A tyrosine, with a broad aromatic ring and a hydroxyl able to form hydrogen bonds, stands out from a helix of the target, the transcriptional regulatory protein TcrA of Lactobacillus helveticus. The binder is a nanobody modelled against this helix and the loop before it.

Target sequence: MTKPFSLKELLTRLRSKERRQDDFTPNEVSIGDVILNVSEQELVSHNSIRLNGQETQLMDYFILNEGKELSTEELLSHVWKNDEDANSDVVWIYVSYLRQKLQSIQSTITIDGIKGGNYQLVK

Starting nanobody: QVQLQESGGGLVQAGGSLRLSCAASGSTVSDYIMGWYRQAPGKQRELVAVIDGEMIIYADSVKGRFTISRDNAKNTVYLQMDSLRPEDTAVYYCNALGGYGSTKRYWGQGTQVTVSS

Modelled complex:
Amino acid sequence: MTKPFSLKELLTRLRSKERRQDDFTPNEVSIGDVILNVSEQELVSHNSIRLNGQETQLMDYFILNEGKELSTEELLSHVWKNDEDANSDVVWIYVSYLRQKLQSIQSTITIDGIKGGNYQLVK
Amino acid sequence: QVQLQESGGGLVQAGGSLRLSCAASGSTVSDYIMGWYRQAPGKQRELVAVIDGEMIIYADSVKGRFTISRDNAKNTVYLQMDSLRPEDTAVYYCNALGGYGSTKRYWGQGTQVTVSS
């Protein structure tokens, strides 16, 4: 590495070769027929749709924990960790948003679970 | 900071209709996740409906009978309640949840809905 890279070139090379790590989140994560672009807050399948920041964080957490049943308490503590006023209603609201948006982009991915219970991303 | 005032509650026979209004002041309703909750005697307050931009969510117990809507010009959120049942009897509360950058909840005083059989 005797020659300098442009910042853009360096970032591109780092993103193309790095594995996902806890302290370094890749730009895209995927499951089944869905891609989540975390930095662009975009959910992509047969179509695409914008997410807000909280929807993005929630979907990212589901994808990172594929195959696990996630309790309402776990989602509150990890996705709403800085929000002491958040409760089971907020989790259910955002899960409902994601369910509608997954349907709108014609994904086969669903989220199982009832309000106040455990949720699971399903391929 | 938003202040909420519900109106439109009352006594109605089963099968009837009511329209609840939630007038907001101090802030614009479009900046919040707006919702209706209800609390029957001896029960916990439960979510009825939510409107957030184009996203609308209903509790299963009211889906197909209740319609939430918003009039930004009047800074007001509505709950149209059709095909009312005695189990819909409750105090109905308007709620504003301050987006994803804030989690503060603001509540109205509530309006009583009583459905007689």

Residues are numbered sequentially along each chain, not by an antibody scheme. The tyrosine is target Tyr97, and its helix also presents Trp92, Ile93, Tyr94, Ser96 and Gln100. At the start, the nanobody meets this helix with CDR1, CDR2 and a little framework, while CDR3 reaches Asp83 in the target loop.

All structures and outcomes here come from computation, and none from experiment. Each mutant is made from, and compared with, the incumbent, the best design so far.

## Mutant 1

What does serine in place of Asp52, in the binder's CDR2, do?

Result: Computed binding goes down, and the starting design remains the incumbent. Asp52 hydrogen-bonds to target Tyr97 and rests against it. With serine, the complex cannot be modelled reliably, so it is only an inference that the shorter, neutral side chain fails to replace that bond.

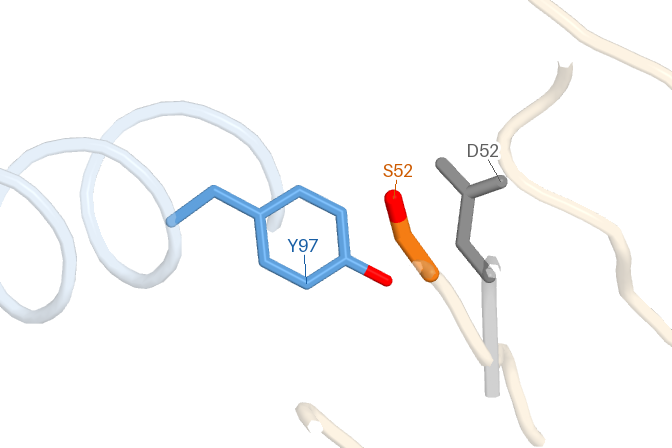
Serine (orange) in place of binder Asp52 (gray), with target Tyr97 (blue). Throughout, dashed lines are the polar contacts of just the one model drawn; some don't hold up in repeat predictions, and the text doesn't count them.

## Mutant 2

How does the binder fare with glutamine in place of Arg105, in CDR3?

Result: The modelled interface improves greatly, and this mutant becomes the incumbent. Arginine only grazes target Asn87, Asp89 and Val90, whereas glutamine forms a hydrogen bond to Asn87. The shorter side chain's amide, which can both donate and accept, seems a better match for the target's asparagine.

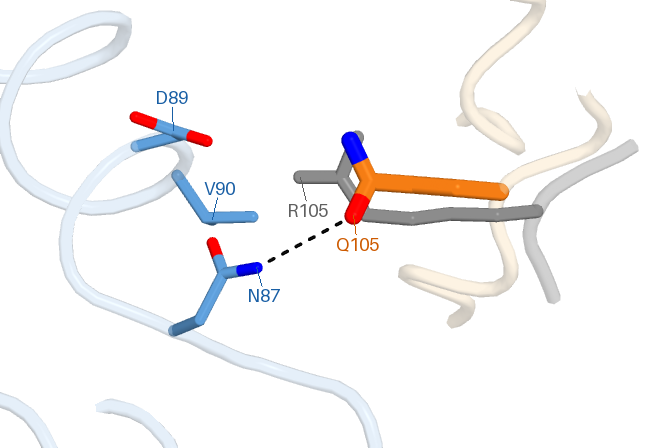
Glutamine in place of binder Arg105, with target Asn87, Asp89 and Val90.

## Mutant 3

What follows from glutamate in place of Ile33, in the binder's CDR1?

Result: This is a far poorer predicted binder, and the edit is dropped. Isoleucine lies against target Tyr94, while the glutamate mutant has no dependable placement on the target. Burying a charge against a largely nonpolar helix face is the likely cost.

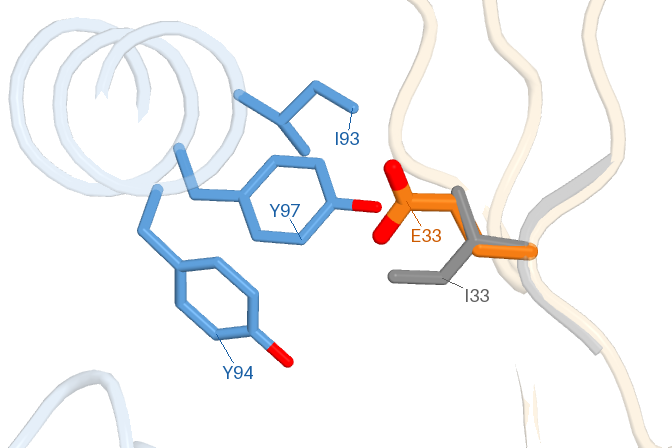
Glutamate in place of binder Ile33, laid onto the earlier design's pose, with target Ile93, Tyr94 and Tyr97.

## Mutant 4

What is the effect of threonine in place of Ile56, in the binder's CDR2?

Result: Computed binding is about the same, so the incumbent stays. Both residues hydrogen-bond to target Gln100 through their own backbone, which probably explains why the side chain matters little.

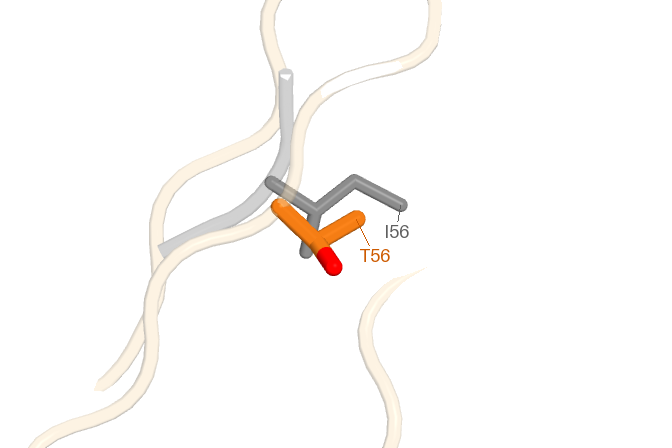
Threonine in place of binder Ile56, with no target residue near enough to draw.

## Mutant 5

How does asparagine in place of Asp52, in CDR2, affect the binder?

Result: The modelled interaction gets much weaker, and aspartate is retained. Asparagine still touches target Tyr97, but the hydrogen bond now comes from its backbone. Binder Ile33, Val50 and Met55 gain contacts with that tyrosine, while binder Ile57 loses target Ile93 and binder Thr103 loses target Ala86. Since asparagine is nearly the size of aspartate, the charged carboxylate appears to be what matters.

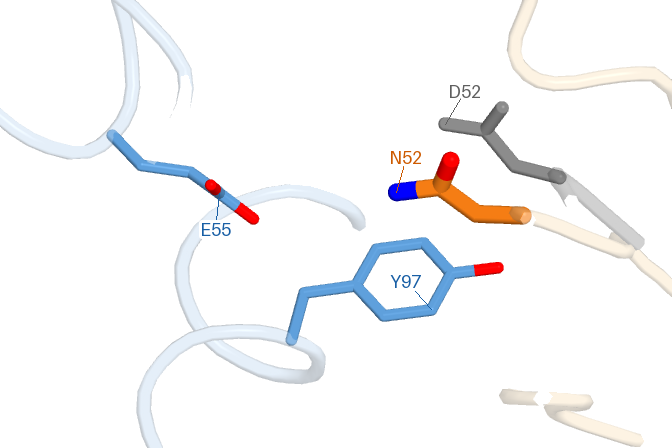
Asparagine in place of binder Asp52, with target Glu55 and Tyr97.

## Mutant 6

What happens with lysine in place of Gly99, in the binder's CDR3?

Result: Computed binding goes up sharply, and Lys99 joins Gln105 in the new incumbent. Glycine has no consistent contact, and lysine merely brushes target Tyr94. Elsewhere, binder Ile33 gains packing against target Tyr97, and binder Thr103 gains a backbone hydrogen bond to target Asp83 while losing its packing against Ala86. Lysine's own contact hardly explains the gain; replacing a flexible glycine may settle the loop.

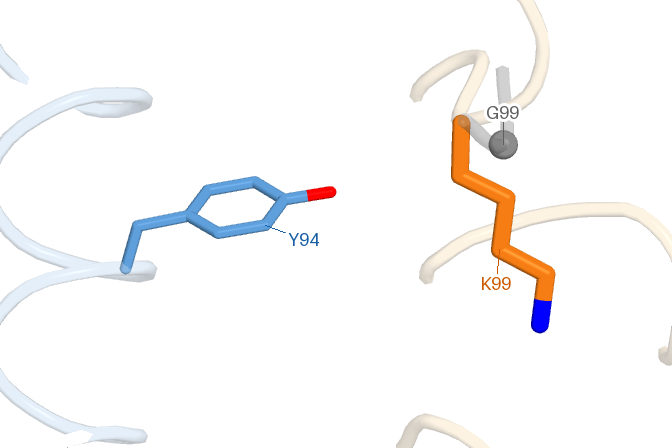
Lysine in place of binder Gly99, with target Tyr94.

## Mutant 7

What does isoleucine in place of Asp52 do in the binder's CDR2?

Result: The edit is expected to hurt badly and is not kept. Where the aspartate design bonds to target Tyr97, the mutant yields no trustworthy arrangement of the complex. Isoleucine's side chain cannot hydrogen-bond, and nonpolar bulk is apparently no substitute.

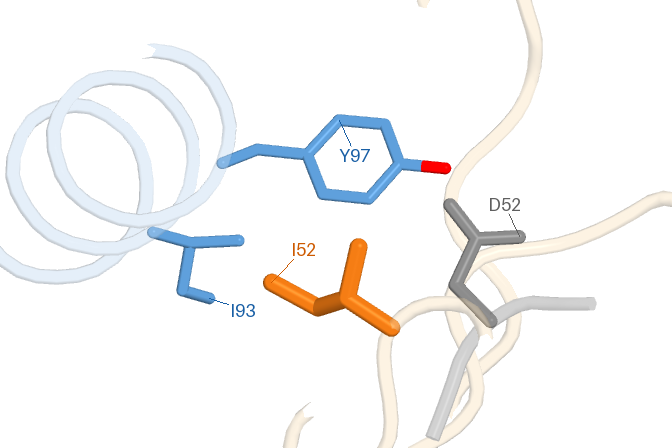
Isoleucine in place of binder Asp52, with target Ile93 and Tyr97.

## Mutant 8

How does the binder respond to phenylalanine in place of Ser102, in CDR3?

Result: The modelled interface deteriorates, so serine stays. Serine hydrogen-bonds to target Asp85, but phenylalanine finds no lasting partner, and binder Thr103 loses its contact with target Val90. A small hydroxyl seems to suit this acidic loop better than a large nonpolar ring.

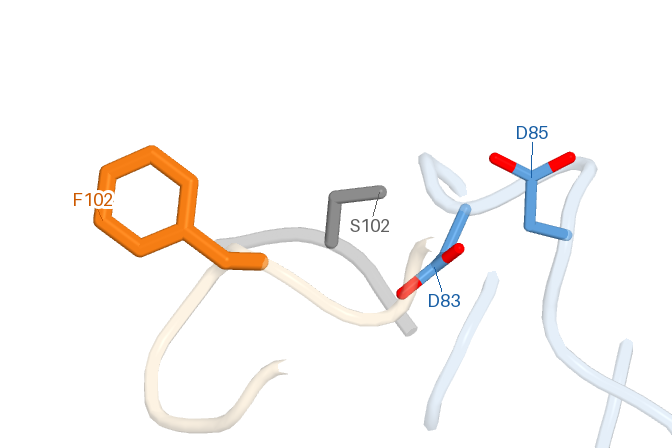
Phenylalanine in place of binder Ser102, with target Asp83 and Asp85.

## Mutant 9

What does serine in place of Asp52 do now that the binder carries Lys99 and Gln105?

Result: Computed binding goes down steeply, and the incumbent stands. Serine touches target Tyr97 but, like asparagine, bonds to it through the backbone instead of the side chain. Binder Ile33, Met55 and Thr103 gain contacts with target Ile93, Tyr97 and Trp80 respectively. Binder Ile57 loses target Ile93, however, and Thr103 loses its bond to the backbone of target Ala86. The rearranged contacts apparently cannot make up for the carboxylate.

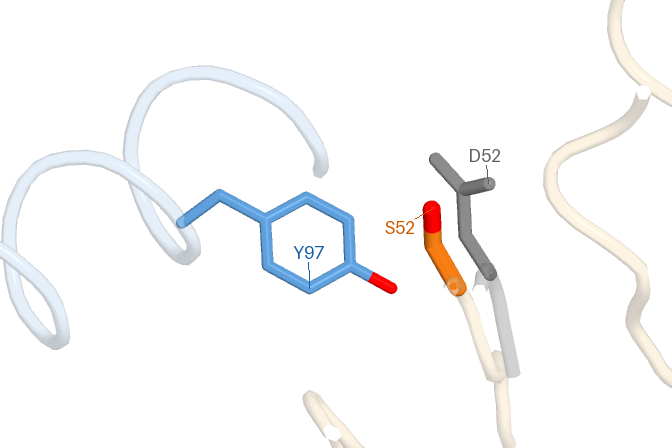
Serine in place of binder Asp52, with target Tyr97.

## Mutant 10

What comes of arginine in place of Ile57, in the binder's CDR2?

Result: The mutant is a much poorer predicted binder and is set aside. Isoleucine nestles against target Trp92, Ile93, Ser96 and Tyr97. No reliable complex emerges with arginine, whose long, charged side chain is probably ill suited to this mostly hydrophobic patch.

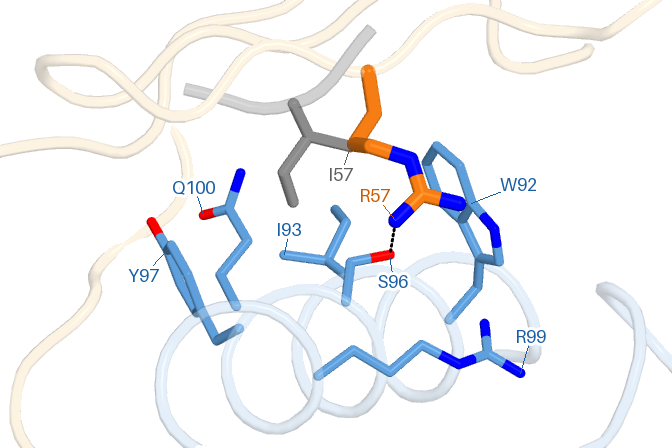
Arginine in place of binder Ile57, with target Trp92, Ile93, Ser96, Tyr97, Arg99 and Gln100.

## Mutant 11

How does methionine in place of Ile33, in CDR1, affect the binder?

Result: The modelled interaction gets far weaker, and isoleucine is kept. Both side chains lie against target Tyr94 and Tyr97, but the mutant loses the hydrogen bonds from binder Asp52 to target Tyr97 and from binder Thr103 to the backbone of target Ala86. The longer, unbranched side chain may nudge the interface out of alignment, so hydrophobicity alone seems insufficient here.

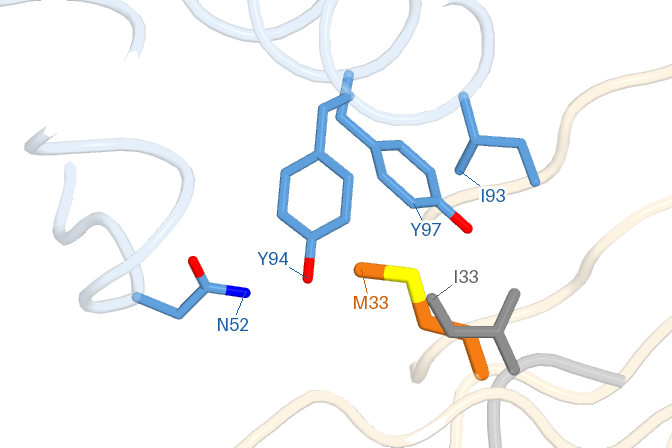
Methionine in place of binder Ile33, with target Asn52, Ile93, Tyr94 and Tyr97.

## Mutant 12

What is the effect of tryptophan in place of Ile57, in the binder's CDR2?

Result: The modelled interface deteriorates severely, and the edit is discarded. The mutant cannot be placed on the target with confidence. Tryptophan is hydrophobic, but its double ring is probably too large for the space isoleucine fills between target Trp92 and Tyr97.

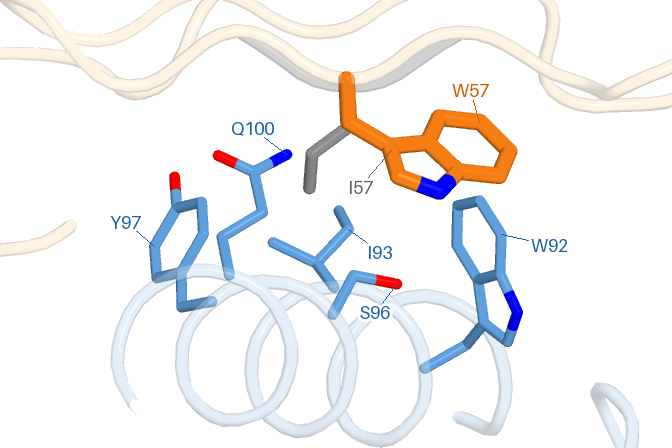
Tryptophan in place of binder Ile57, laid onto the earlier design's pose, with target Trp92, Ile93, Ser96, Tyr97 and Gln100.

## Mutant 13

What happens with glutamate in place of Ile56, in the binder's CDR2?

Result: The modelled interaction is essentially unchanged, and the incumbent stays. The backbone hydrogen bond to target Gln100 survives, although binder Ile57 loses touch with target Ile93. As with threonine, a position that works through its backbone appears tolerant, here even of a charge.

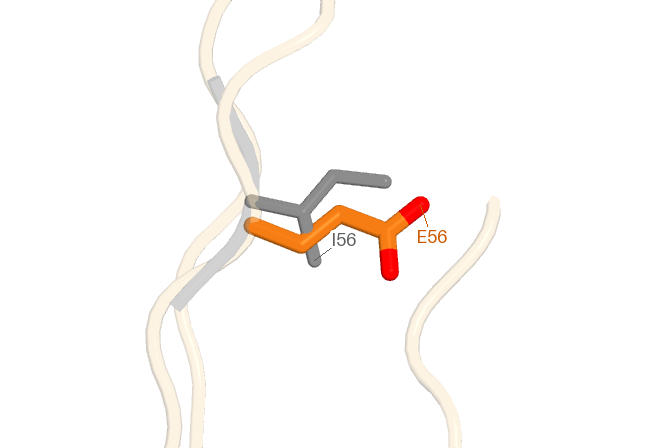
Glutamate in place of binder Ile56, with no target residue near enough to draw.

## Mutant 14

How does the binder fare with tyrosine in place of Ile57, in CDR2?

Result: The edit is expected to hurt greatly and is not carried forward. Isoleucine's fit against the target helix gives way to a complex too uncertain to interpret. Together with the tryptophan mutant, this suggests that the spot cannot accommodate a large, rigid ring.

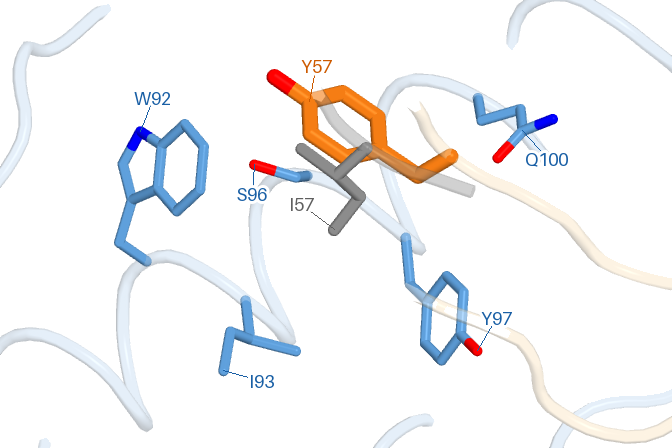
Tyrosine in place of binder Ile57, with target Trp92, Ile93, Ser96, Tyr97 and Gln100.

## Mutant 15

What follows from methionine in place of Ile57, in the binder's CDR2?

Result: Computed binding goes down, though less than with arginine or the aromatics, and isoleucine stays. Methionine keeps the contacts with target Trp92, Ile93 and Ser96 but loses Tyr97. A flexible nonpolar chain seems able to enter the space without filling it as branched isoleucine does.

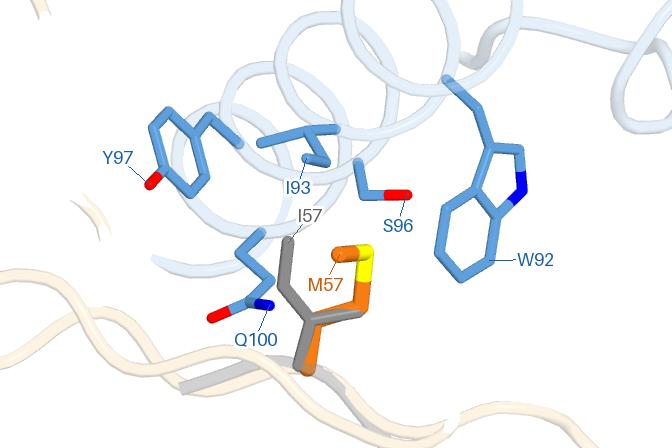
Methionine in place of binder Ile57, with target Trp92, Ile93, Ser96, Tyr97 and Gln100.

## Mutant 16

What does tyrosine in place of Thr103, in the binder's CDR3, do?

Result: Computed binding holds roughly level, and the incumbent is retained. Threonine hydrogen-bonds to target Asp83 through both side chain and backbone, bonds to the backbone of Ala86, and rests against Asp83 and Val90. Tyrosine instead bonds to target Gln54 and Trp80, lying against them and against Asp85, Ala86, Val90 and Tyr94. Meanwhile, binder Ile33 loses target Tyr97. The gains and losses appear to cancel.

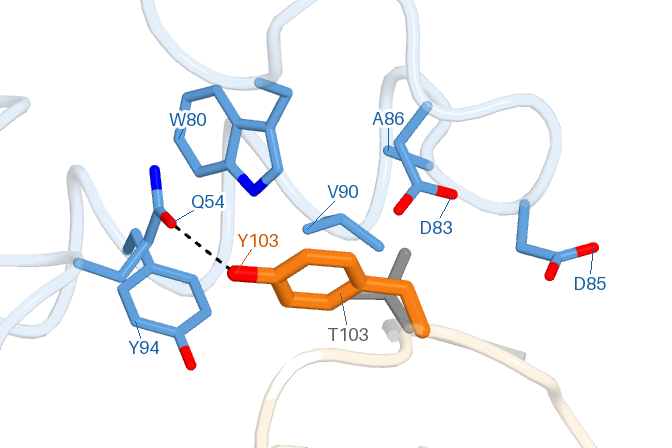
Tyrosine in place of binder Thr103, with target Gln54, Trp80, Asp83, Asp85, Ala86, Val90 and Tyr94.

## Mutant 17

How does the binder respond to proline in place of Thr103, in CDR3?

Result: It becomes a far poorer predicted binder, and threonine stays. Proline still touches target Asp83 but loses the contact with Val90 and all of threonine's hydrogen bonds. It has neither a hydroxyl nor a backbone NH and, unlike tyrosine, makes no replacement bonds, which probably accounts for the loss.

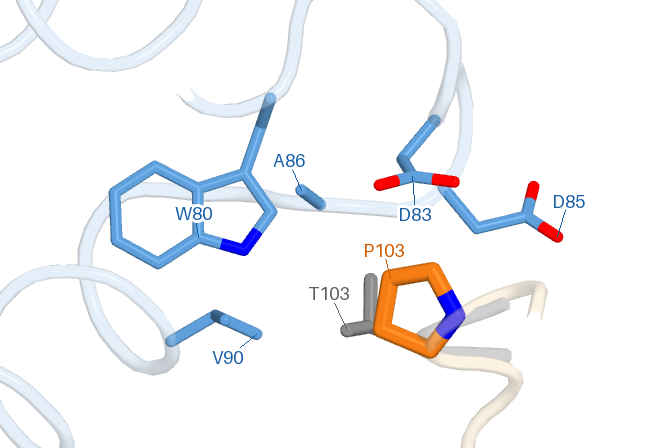
Proline in place of binder Thr103, with target Trp80, Asp83, Asp85, Ala86 and Val90.

## The resulting design

The best design has glutamine in place of Arg105 and lysine in place of Gly99. It is a far better predicted binder than the start, and its interface is modelled with confidence.

Final sequence: QVQLQESGGGLVQAGGSLRLSCAASGSTVSDYIMGWYRQAPGKQRELVAVIDGEMIIYADSVKGRFTISRDNAKNTVYLQMDSLRPEDTAVYYCNALGKYGSTKQYWGQGTQVTVSS

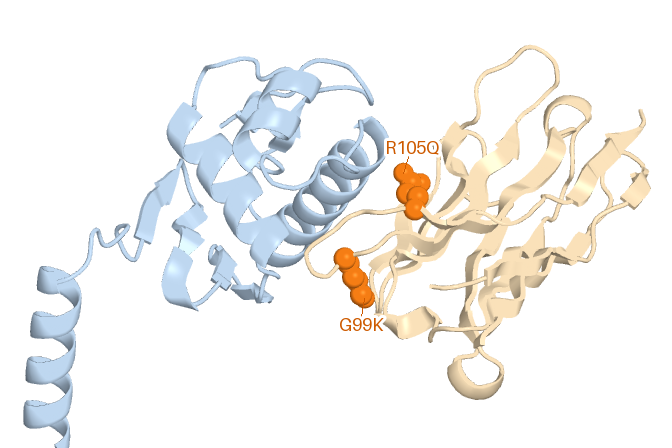
The whole final complex, with the target pale blue, the binder pale orange and the changed side chains, Lys99 and Gln105, as orange spheres.

## What this target wants

Against the target helix, the predictions favor compact, branched hydrophobic side chains beside a carboxylate. Binder Ile57 covers target Trp92, Ile93, Ser96 and Tyr97, binder Ile33 meets target Tyr94 and Tyr97, and binder Asp52 hydrogen-bonds to Tyr97. Binder Tyr37, Leu47, Val50, Met55 and Leu97 add packing, though no mutant tests them. Binder position 56 contributes its backbone and accepts threonine or glutamate.

Against the target's acidic loop, the predictions favor hydrogen-bonding side chains: serine at binder position 102 and threonine at 103, where tyrosine does about as well. They also favor lysine over glycine at binder position 99 and glutamine over arginine at 105, although neither is among the final model's firm contacts, so their benefit may be partly indirect.

The binder edits to avoid, by these predictions, are removing the carboxylate at 52, putting a charge or methionine at 33 or 57, placing an aromatic ring at 57 or phenylalanine at 102, and introducing proline at 103.